# Fitting a nanobody to an XRE-family regulator

How does a binder grip a surface where charged, aromatic and oily side chains lie side by side? On the helices and loops of this site, arginines and glutamates need polar partners or water, while nearby hydrocarbon groups are best covered. The target is an XRE-family transcriptional regulator from Conexibacter, possibly just one domain of it, and the binder is a nanobody (VHH). All structures and binding effects here come from a model's assessment of the interface, not from measurement.

Target sequence: MEHGVITITTADRLAFGRAVRELRGRRGMSLSELGRATLVHEGYLGAVERAEVEPTLRTMVRVAGGLGVPLSVLVERYETRRRAADGGGRDGGA

Starting nanobody: QVQLVESGGGLVQAGGSLRLSCAASESSSSISIMGWFRQAPGPEREFVATIRVSDGSTYYRNSVKGRFTISRDNAKNTVYLQMNNMKPEDTAVYYCAALLPPRYGYDEGPVYWGQGTQVTVSS

Computed backbone of the complex, before any changes:
């Protein structure tokens, strides 16, 4: 039982991967182009977008840089999508 | 494992040209992508141009497209960045970089950096 404990789940990986895909789509960038801009193999970036891997902080920083946004922007998109997946965030019942 | 040595930086007037070179040390490992990144005053090193070794295809940051050209001389194991019609906004330390094939199946891949060369564009 993991209620009340924050854990990394498939939902977290999906929210992050979709945030990357969203921002990459806004830039009109292919995975190959993002890989070139970040020096990260495009296959690995694809796996991140498909929630097949848990990206490192280094990958997150590189991806934000390649997308031309501060890391905070990428994280904000992740958080928005993650909250939507939860259907409303944490409720504190006493 | 891979050592990258940049040269060709310096001071240039706006509208002028410079050519950067980056020599890669000999290694048994293949290099997948080579390219140039730059860091102006500020926290982030930004993409400029890359070339894929296997097919020679190039990719450029939009702001330099049409002004900068990346090329590679396989015989010398060297990449070049020809920078034309330079602008004050191009002022930065320019770094050569190399992405090698993945070490372990499915990963980000190893990245090596040169020491950087200063490029200054005066108005």
């Amino acid at each position: 039982m993991e209620h009340g404990v924050i854990t990394i789940t498939t939902a977290d990986r999906l929210a992050f991967g979709r945030a990357v895909r969203e921002l990459r789509g806004r830039r009109g960038m292919s995975l190959s182009e993002l890989g070139r801009a970040t020096l990260v193999h495009e296959g690995y970036l694809g796996a991140v977008e498909r929630a097949e891997v848990e990206p490192t902080l280094r990958t997150m920083v590189r991806v934000a840089g390649g997308l031309g946004v501060p890391l905070s922007v990428l994280v904000e998109r992740y958080e928005t999508r993650r909250r939507a997946a939860d259907g409303g965030g944490r409720d504190g019942g006493a | 494992q891979v050592q990258l040595v940049e040269s060709g930086g310096g001071l240039v007037q706006a509208g002028g040209s410079l050519r950067l070179s980056c020599a890669a040390s000999e290694s048994s490992s293949s290099i997948s992508i080579m390219g140039w990144f730059r860091q102006a005053p500020g926290p982030e090193r930004e993409f400029v141009a890359t070339i894929r070794v296997s097919d020679g295809s190039t990719y450029y940051r939009n702001s330099v497209k049409g002004r900068f050209t990346i090329s590679r001389d396989n015989a010398k194991n060297t990449v070049y960045l020809q920078m034309n019609n330079m602008k004050p906004e191009d002022t930065a330390v320019y770094y050569c970089a190399a992405l090698l094939p993945p070490r372990y199946g499915y990963d980000e891949g190893p990245v090596y950096w040169g020491q950087g060369t200063q490029v200054t564009v005066s108005s």

Residues are numbered sequentially along each chain, not by an antibody scheme. Every mutation is in the binder, and each mutant is compared with the parent sequence, meaning the best design so far.

## 1. S57R

S57, in CDR2, hydrogen-bonds to the target's R36, including through a backbone contact. Is the S57R mutant predicted to be a stronger binder?

No, it is predicted to be weaker. R57 only grazes R36, and the binder's F47 loses its packing on that arginine too. A long, positive side chain probably makes a poor neighbor for R36, where a small hydroxyl can serve as a partner.

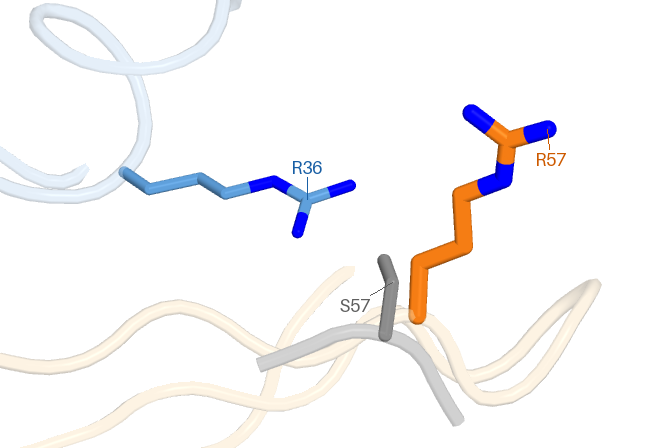
S57R beside target R36, with the old side chain in gray, the new one in orange and target residues in blue. These views use one predicted model apiece and draw its polar contacts as dashes; the text goes by what most predictions agree on, which may be fewer bonds.

## 2. Y59S

Y59, also in CDR2, lies against the target's E33 and R36. How does Y59S compare with the parent sequence in predicted affinity?

It falls far short. The model finds no reliable way to place this mutant on the target, so its contacts cannot be read. Serine keeps a hydroxyl but lacks the ring, which suggests that the broad surface of tyrosine matters here.

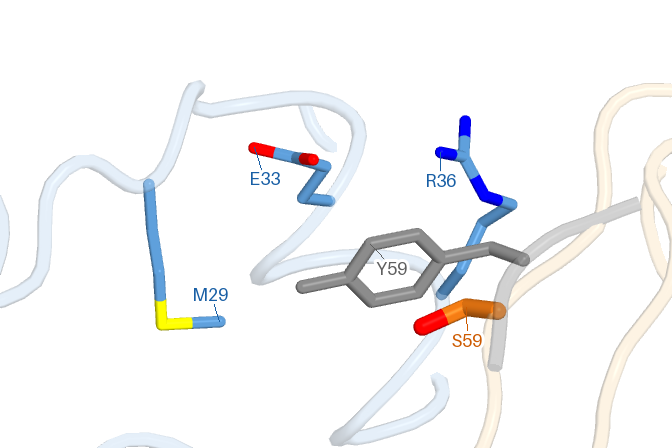
Y59S with target M29, E33 and R36.

## 3. Y106F

Y106, in CDR3, rests on the target's G43, Y44 and A47. Before Y106F goes on an order sheet, should we expect it to hurt binding?

No, it is essentially neutral in the model. F106 keeps only the contact with A47. The hydroxyl and the other two contacts apparently add little in this setting, and the parent sequence keeps its tyrosine.

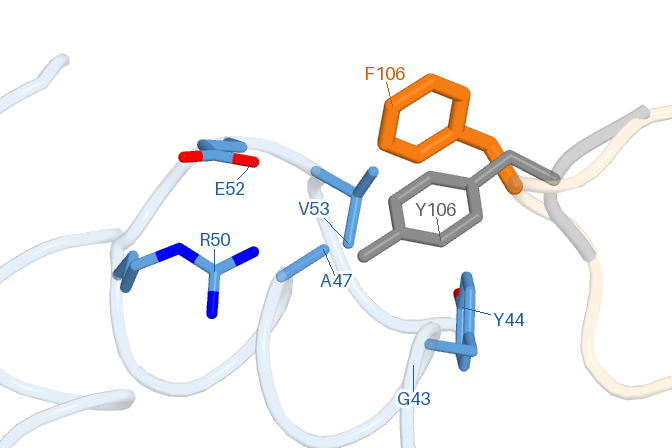
Y106F among target G43, Y44, A47, R50, E52 and V53.

## 4. Y59M

Y59M puts a flexible, sulfur-containing chain in place of the ring that covers target E33 and R36. Does it improve predicted binding?

No, it makes predicted binding worse. M59 still reaches both residues, and the binder's E108 gains a salt bridge to target R62. However, the binder loses F47's packing on R36 and L100's backbone hydrogen bond to target H41. A flexible chain may support this patch less well than a flat ring.

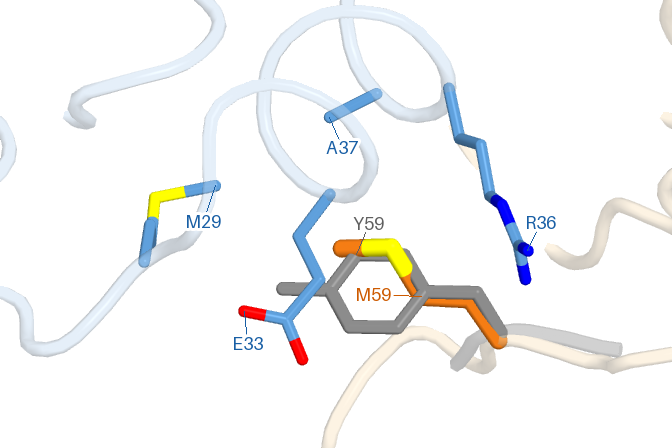
Y59M with target M29, E33, R36 and A37.

## 5. T50V

T50, in CDR2, packs against target R36. Is T50V, which trades a hydroxyl for a methyl group, expected to bind more strongly?

No, it is expected to bind far more weakly. V50 still touches R36, but the binder's F47 and R52 stop packing on it, and S57 loses its backbone hydrogen bond to it. Since valine and threonine are nearly the same shape, the hydroxyl probably helps organize the residues around this arginine.

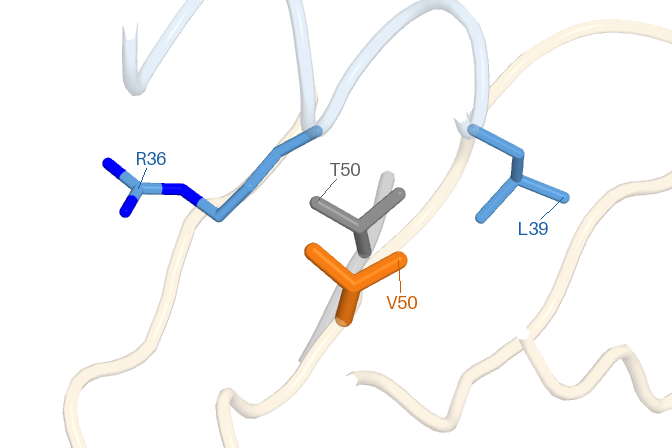
T50V near target R36 and L39.

## 6. T58E

The binder's T58, in CDR2, only brushes target R36. How does the predicted affinity of T58E compare with that of the parent sequence?

The two match closely, and the mutation is not kept. E58 stays at the fringe of R36 and forms no salt bridge, so its charge seems poorly placed to help. Elsewhere, the binder's Y106 gains a hydrogen bond to target E52 and leaves target Y44, while T50 stops packing on R36.

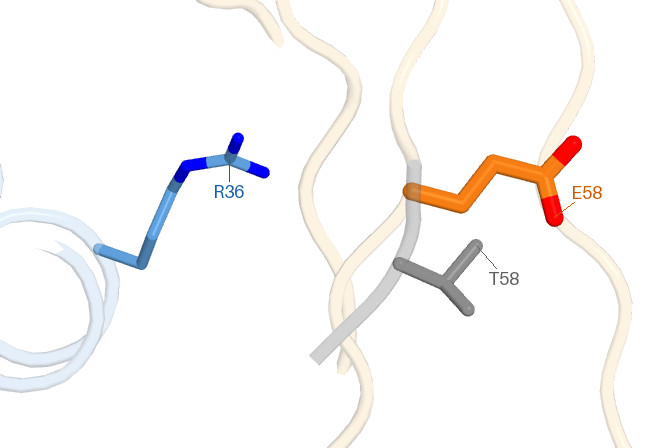
T58E near target R36.

## 7. P110K

P110, in CDR3, has no lasting contact with the target. Would someone ordering P110K have to expect a loss of binding?

No, the predicted effect is essentially neutral, and proline stays. K110 does not engage the target either, so its charge is probably left in solvent. The binder's L99 and L100 lose their contacts with target H41, and Y106 leaves target Y44, at no evident net cost.

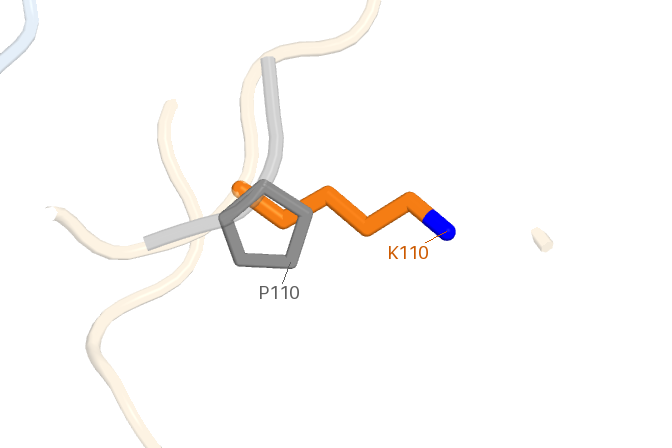
P110K, with no target residue close enough to be drawn.

## 8. Y59W

Y59W enlarges the aromatic side chain that sits on target E33 and R36. Does this improve binding in the model?

No, modelled binding gets worse. W59 keeps both contacts and also reaches the target's M29 and A37. Touching more residues need not mean fitting better: the bulkier indole may sit less comfortably, and it lacks tyrosine's hydroxyl.

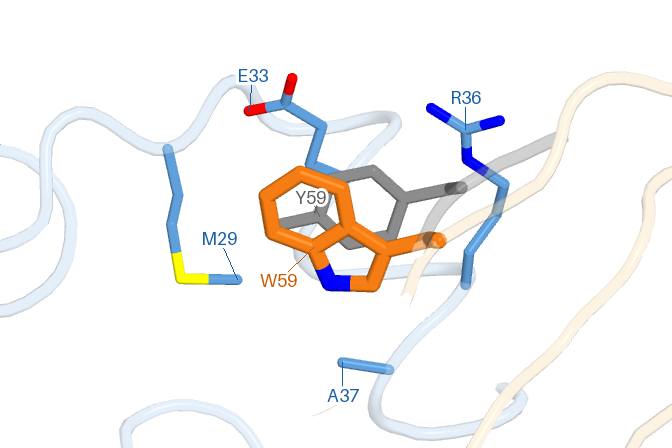
Y59W with target M29, E33, R36 and A37.

## 9. Y59H

Y59H offers target E33 and R36 a smaller, more polar ring than the tyrosine they now touch. Is this mutant a stronger binder by prediction?

No, it comes out weaker. H59 contacts both residues, but the binder's F47 and R52 no longer pack on R36, and Y106 parts from target Y44. Taken with the tryptophan result, this suggests that the position needs a particular size and shape, beyond simply being aromatic.

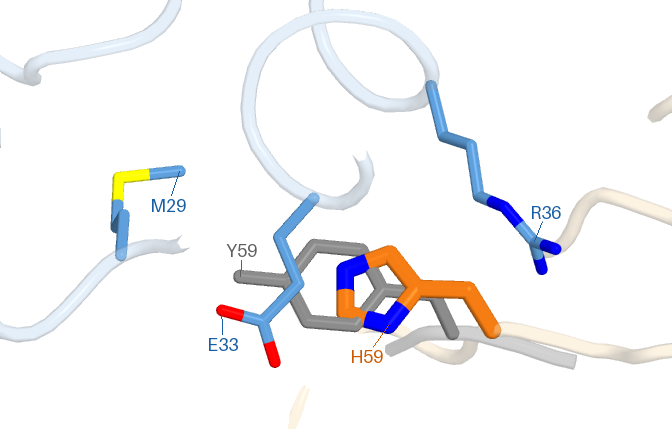
Y59H with target M29, E33 and R36.

## 10. L99K

L99, in CDR3, packs on the target's L39 and H41. Where does L99K stand against the parent sequence in computed affinity?

It falls well short, by a large margin. K99 touches L39, V40 and H41 of the target, and the binder's E108 gains a salt bridge to target R62. The binder's L100 loses its backbone hydrogen bond to H41, and F47 comes off target R36. The likely cost is placing a charged amine against a largely nonpolar stretch of loop that suits leucine.

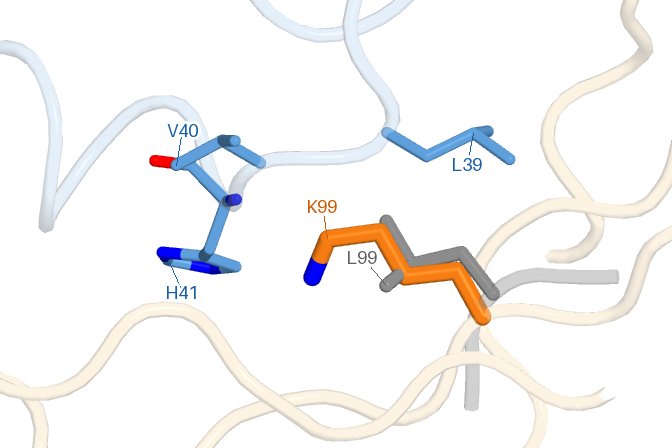
L99K against target L39, V40 and H41.

## 11. L100P

L100, in CDR3, makes a backbone hydrogen bond to target H41. Before ordering L100P, should we expect binding to suffer?

No, it is predicted to help, and this mutant becomes the parent sequence. P100 keeps the hydrogen bond, presumably through its carbonyl, since proline has no backbone NH. The binder's D107 gains a backbone hydrogen bond to H41 as well, while E108 loses its bond to target T56. Proline restricts the backbone and may hold CDR3 in a shape that fits around H41.

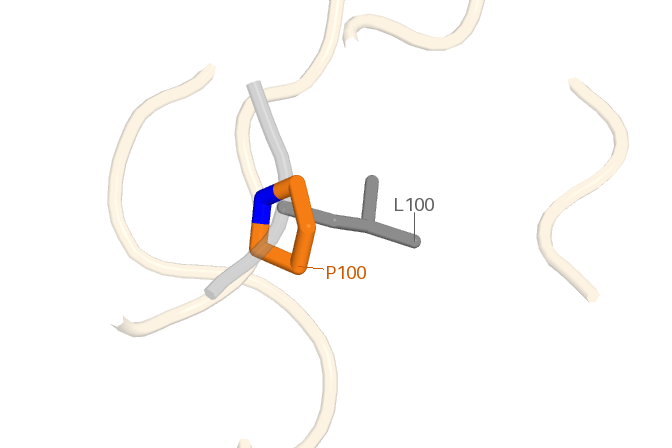
L100P, with no target residue close enough to be drawn.

## 12. R52N, A97I and L99V

In CDR2, R52 forms a salt bridge with target E42, hydrogen-bonds to target S32 and packs on R36 despite their like charges. In CDR3, A97 grazes target L39, and L99 packs on L39 and H41. Do R52N, A97I and L99V together improve predicted binding?

No, they make it much worse, and the model cannot settle on a trustworthy complex. Asparagine cannot form the salt bridge, isoleucine may crowd its neighbors, and valine has less reach than leucine. Any of these could contribute, and this mutant cannot separate them.

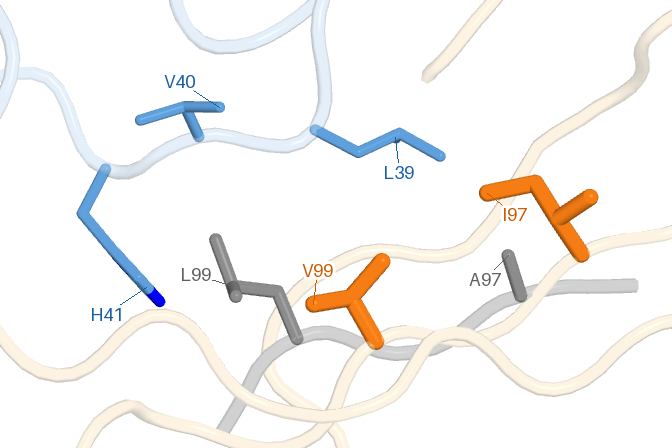
L99V and A97I near target L39, V40 and H41.

## 13. E108Y

E108, in CDR3, packs on the target's V40 and Y44, pairs backbone to backbone with H41 and hydrogen-bonds to T59. Is E108Y predicted to be a stronger binder?

No, the prediction is for weaker binding. Y108 gives up those contacts and only leans on target R58. The binder's Y106 also leaves target A47, and D107 loses its backbone bond to H41. A bulky, neutral ring probably cannot fit where the glutamate does, displacing this stretch of loop.

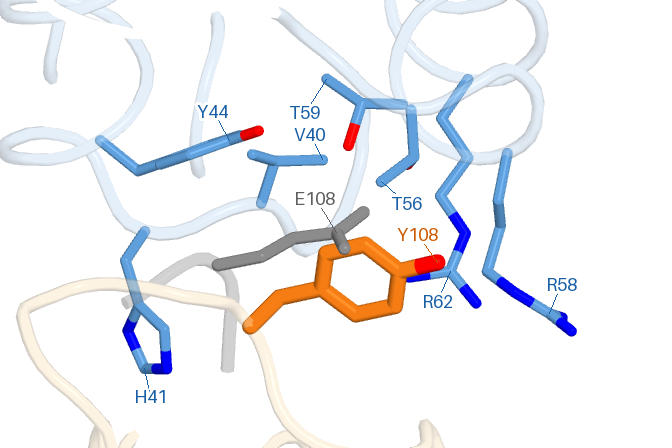
E108Y among target V40, H41, Y44, T56, R58, T59 and R62.

## 14. Y59R

Y59R replaces the tyrosine lying on target E33 and R36 with a positively charged side chain. How does its predicted affinity compare with the parent sequence?

It falls far below. R59 packs on both residues but forms no salt bridge with E33. The contacts alone do not explain so large a drop, though added positive charge beside R36 is a plausible cause, as with S57R.

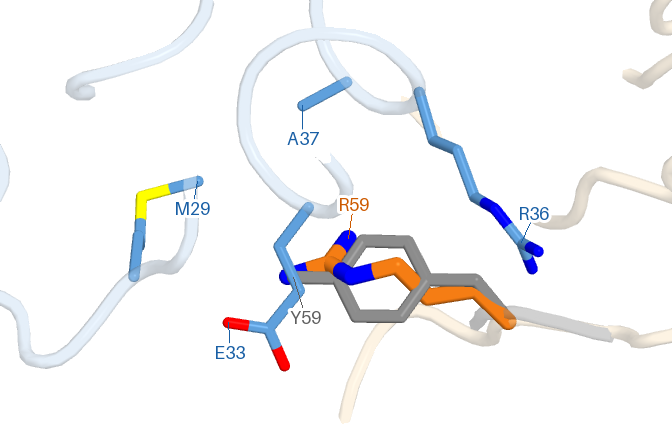
Y59R with target M29, E33, R36 and A37.

## 15. P110I

P110 still sits in CDR3 without a consistent target contact. If P110I is up for ordering, is it expected to hurt binding?

No, it helps in the model, and it joins L100P in the parent sequence. I110 has no consistent target contact either, so the contacts do not explain the gain. Lysine was neutral here in an earlier parent, which hints that removing proline is not enough. A branched, nonpolar side chain may support the loop from within the binder.

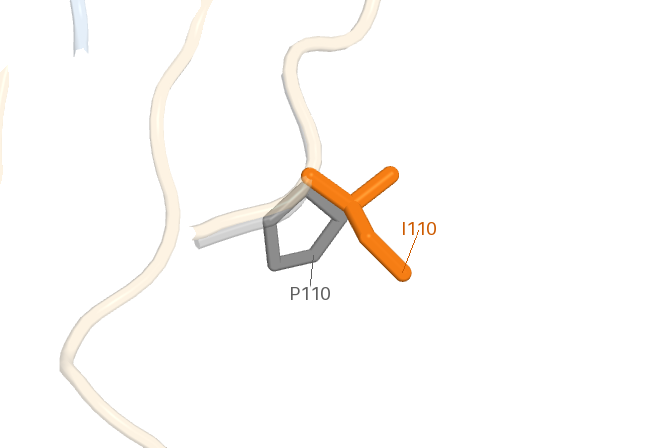
P110I, with no target residue close enough to be drawn.

## 16. E108Y with I110 present

In the current parent sequence, E108 forms salt bridges with the target's R58 and R62, along with its backbone bond to H41, packing on Y44 and hydrogen bond to T59. Does E108Y improve predicted binding in this setting?

No, it makes predicted binding far worse. Y108 merely brushes H41, and the binder's Y106 loses its packing on target A47 and V53 and its hydrogen bond to target E52. The penalty may be larger this time because the glutamate now pairs with two arginines, a role tyrosine cannot fill.

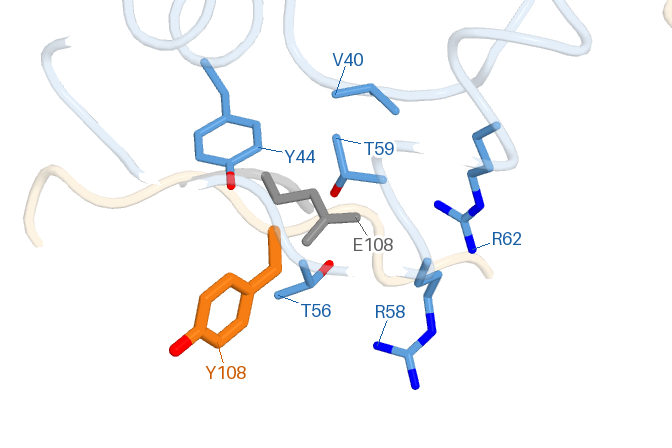
E108Y among target V40, Y44, T56, R58, T59 and R62.

## 17. S32D, G56D and G105P

The binder's S32 in CDR1, G56 in CDR2 and G105 in CDR3 all lack steady contact with the target. Is a mutant carrying S32D, G56D and G105P expected to bind more strongly?

Yes, it is expected to be stronger, and all three mutations enter the parent sequence. D32 just reaches target H41, while D56 and P105 make no steady contact. The binder's R52 loses its hydrogen bond to the target's own S32. These contacts do not account for the gain. Proline may stiffen CDR3, and the aspartates may complement the site's arginines from a distance, but no single mutation can be credited.

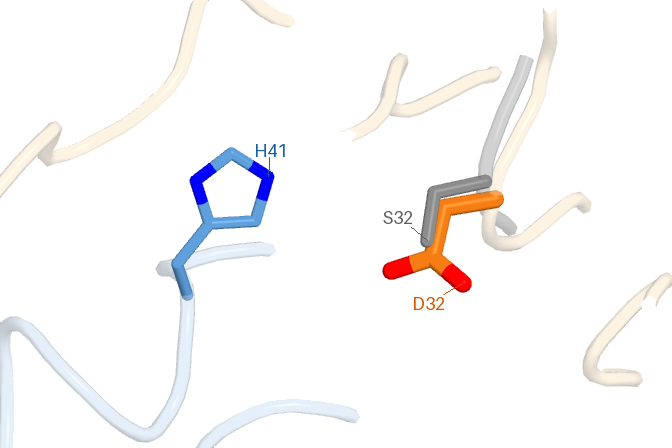
S32D in the binder, near target H41.

## 18. R52Y, S57E and P101Y

The binder's R52 forms a salt bridge with target E42 while lying near the like charge of R36. S57 hydrogen-bonds to R36, and P101 in CDR3 grazes target H41. How do R52Y, S57E and P101Y together compare with the parent sequence in predicted affinity?

The mutant falls short. Y52 hydrogen-bonds to target S32 and packs on R36, E57 forms a salt bridge with R36, and Y101 still only grazes H41. These new contacts may not repay the loss of the E42 salt bridge and the serine's hydrogen bonds. Removing a proline could also loosen CDR3, so the cause remains unresolved.

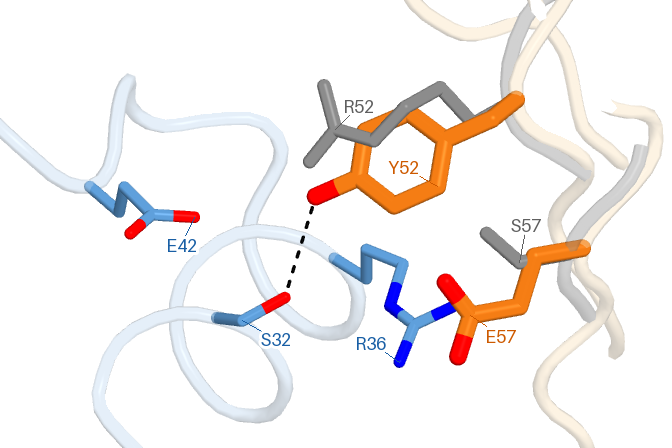
R52Y and S57E with target S32, R36 and E42.

## What this target wants from a binder

The best design is mutant 17, which carries S32D, G56D, L100P, G105P and P110I. Its predicted binding is far better than that of the starting nanobody, and its interface is modelled with confidence.

Final nanobody: QVQLVESGGGLVQAGGSLRLSCAASESSSSIDIMGWFRQAPGPEREFVATIRVSDDSTYYRNSVKGRFTISRDNAKNTVYLQMNNMKPEDTAVYYCAALPPPRYPYDEGIVYWGQGTQVTVSS

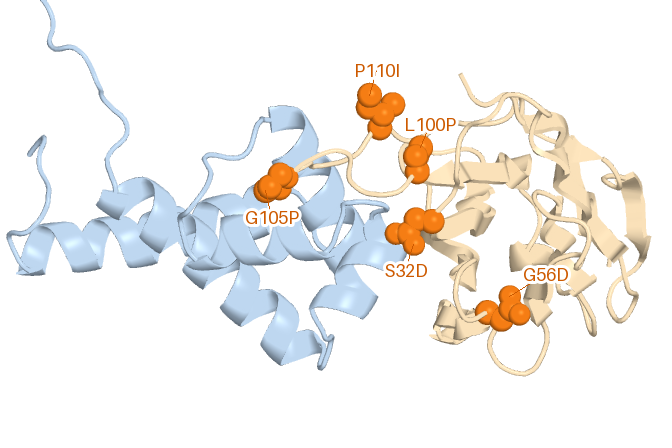
The whole final complex, with the target in pale blue, the binder in pale orange and side chains that differ from the start as orange spheres.

Around target R36, the predictions favor the original CDR2 contacts: a small hydroxyl-bearing residue at binder positions 50 and 57, and tyrosine at 59, where all five replacements do worse. The binder's R52 supplies a salt bridge to target E42. Both mutants that replace it do worse, although each carries other mutations too.

Along the target's L39 to H41 loop, the predictions favor nonpolar packing and backbone hydrogen bonds. The binder's F37, L99 and V111 cover L39, with F47 on nearby target A37, while L99, P100, P102, D107 and E108 surround H41. Glutamate is favored at binder position 108, where it also reaches target R58, T59 and R62. The binder's Y106 rests on target A47, E52 and V53, and phenylalanine is tolerated there in the starting design.

The predicted gains come from proline at 100, isoleucine at 110 and the combination of D32, D56 and P105, all with little or no direct side-chain contact, which suggests that loop shape deserves attention. The predictions argue against extra positive charge beside target R36, lysine at binder position 99, valine at 50 and tyrosine at 108, and against assuming that a side chain binds better because it touches more of the target.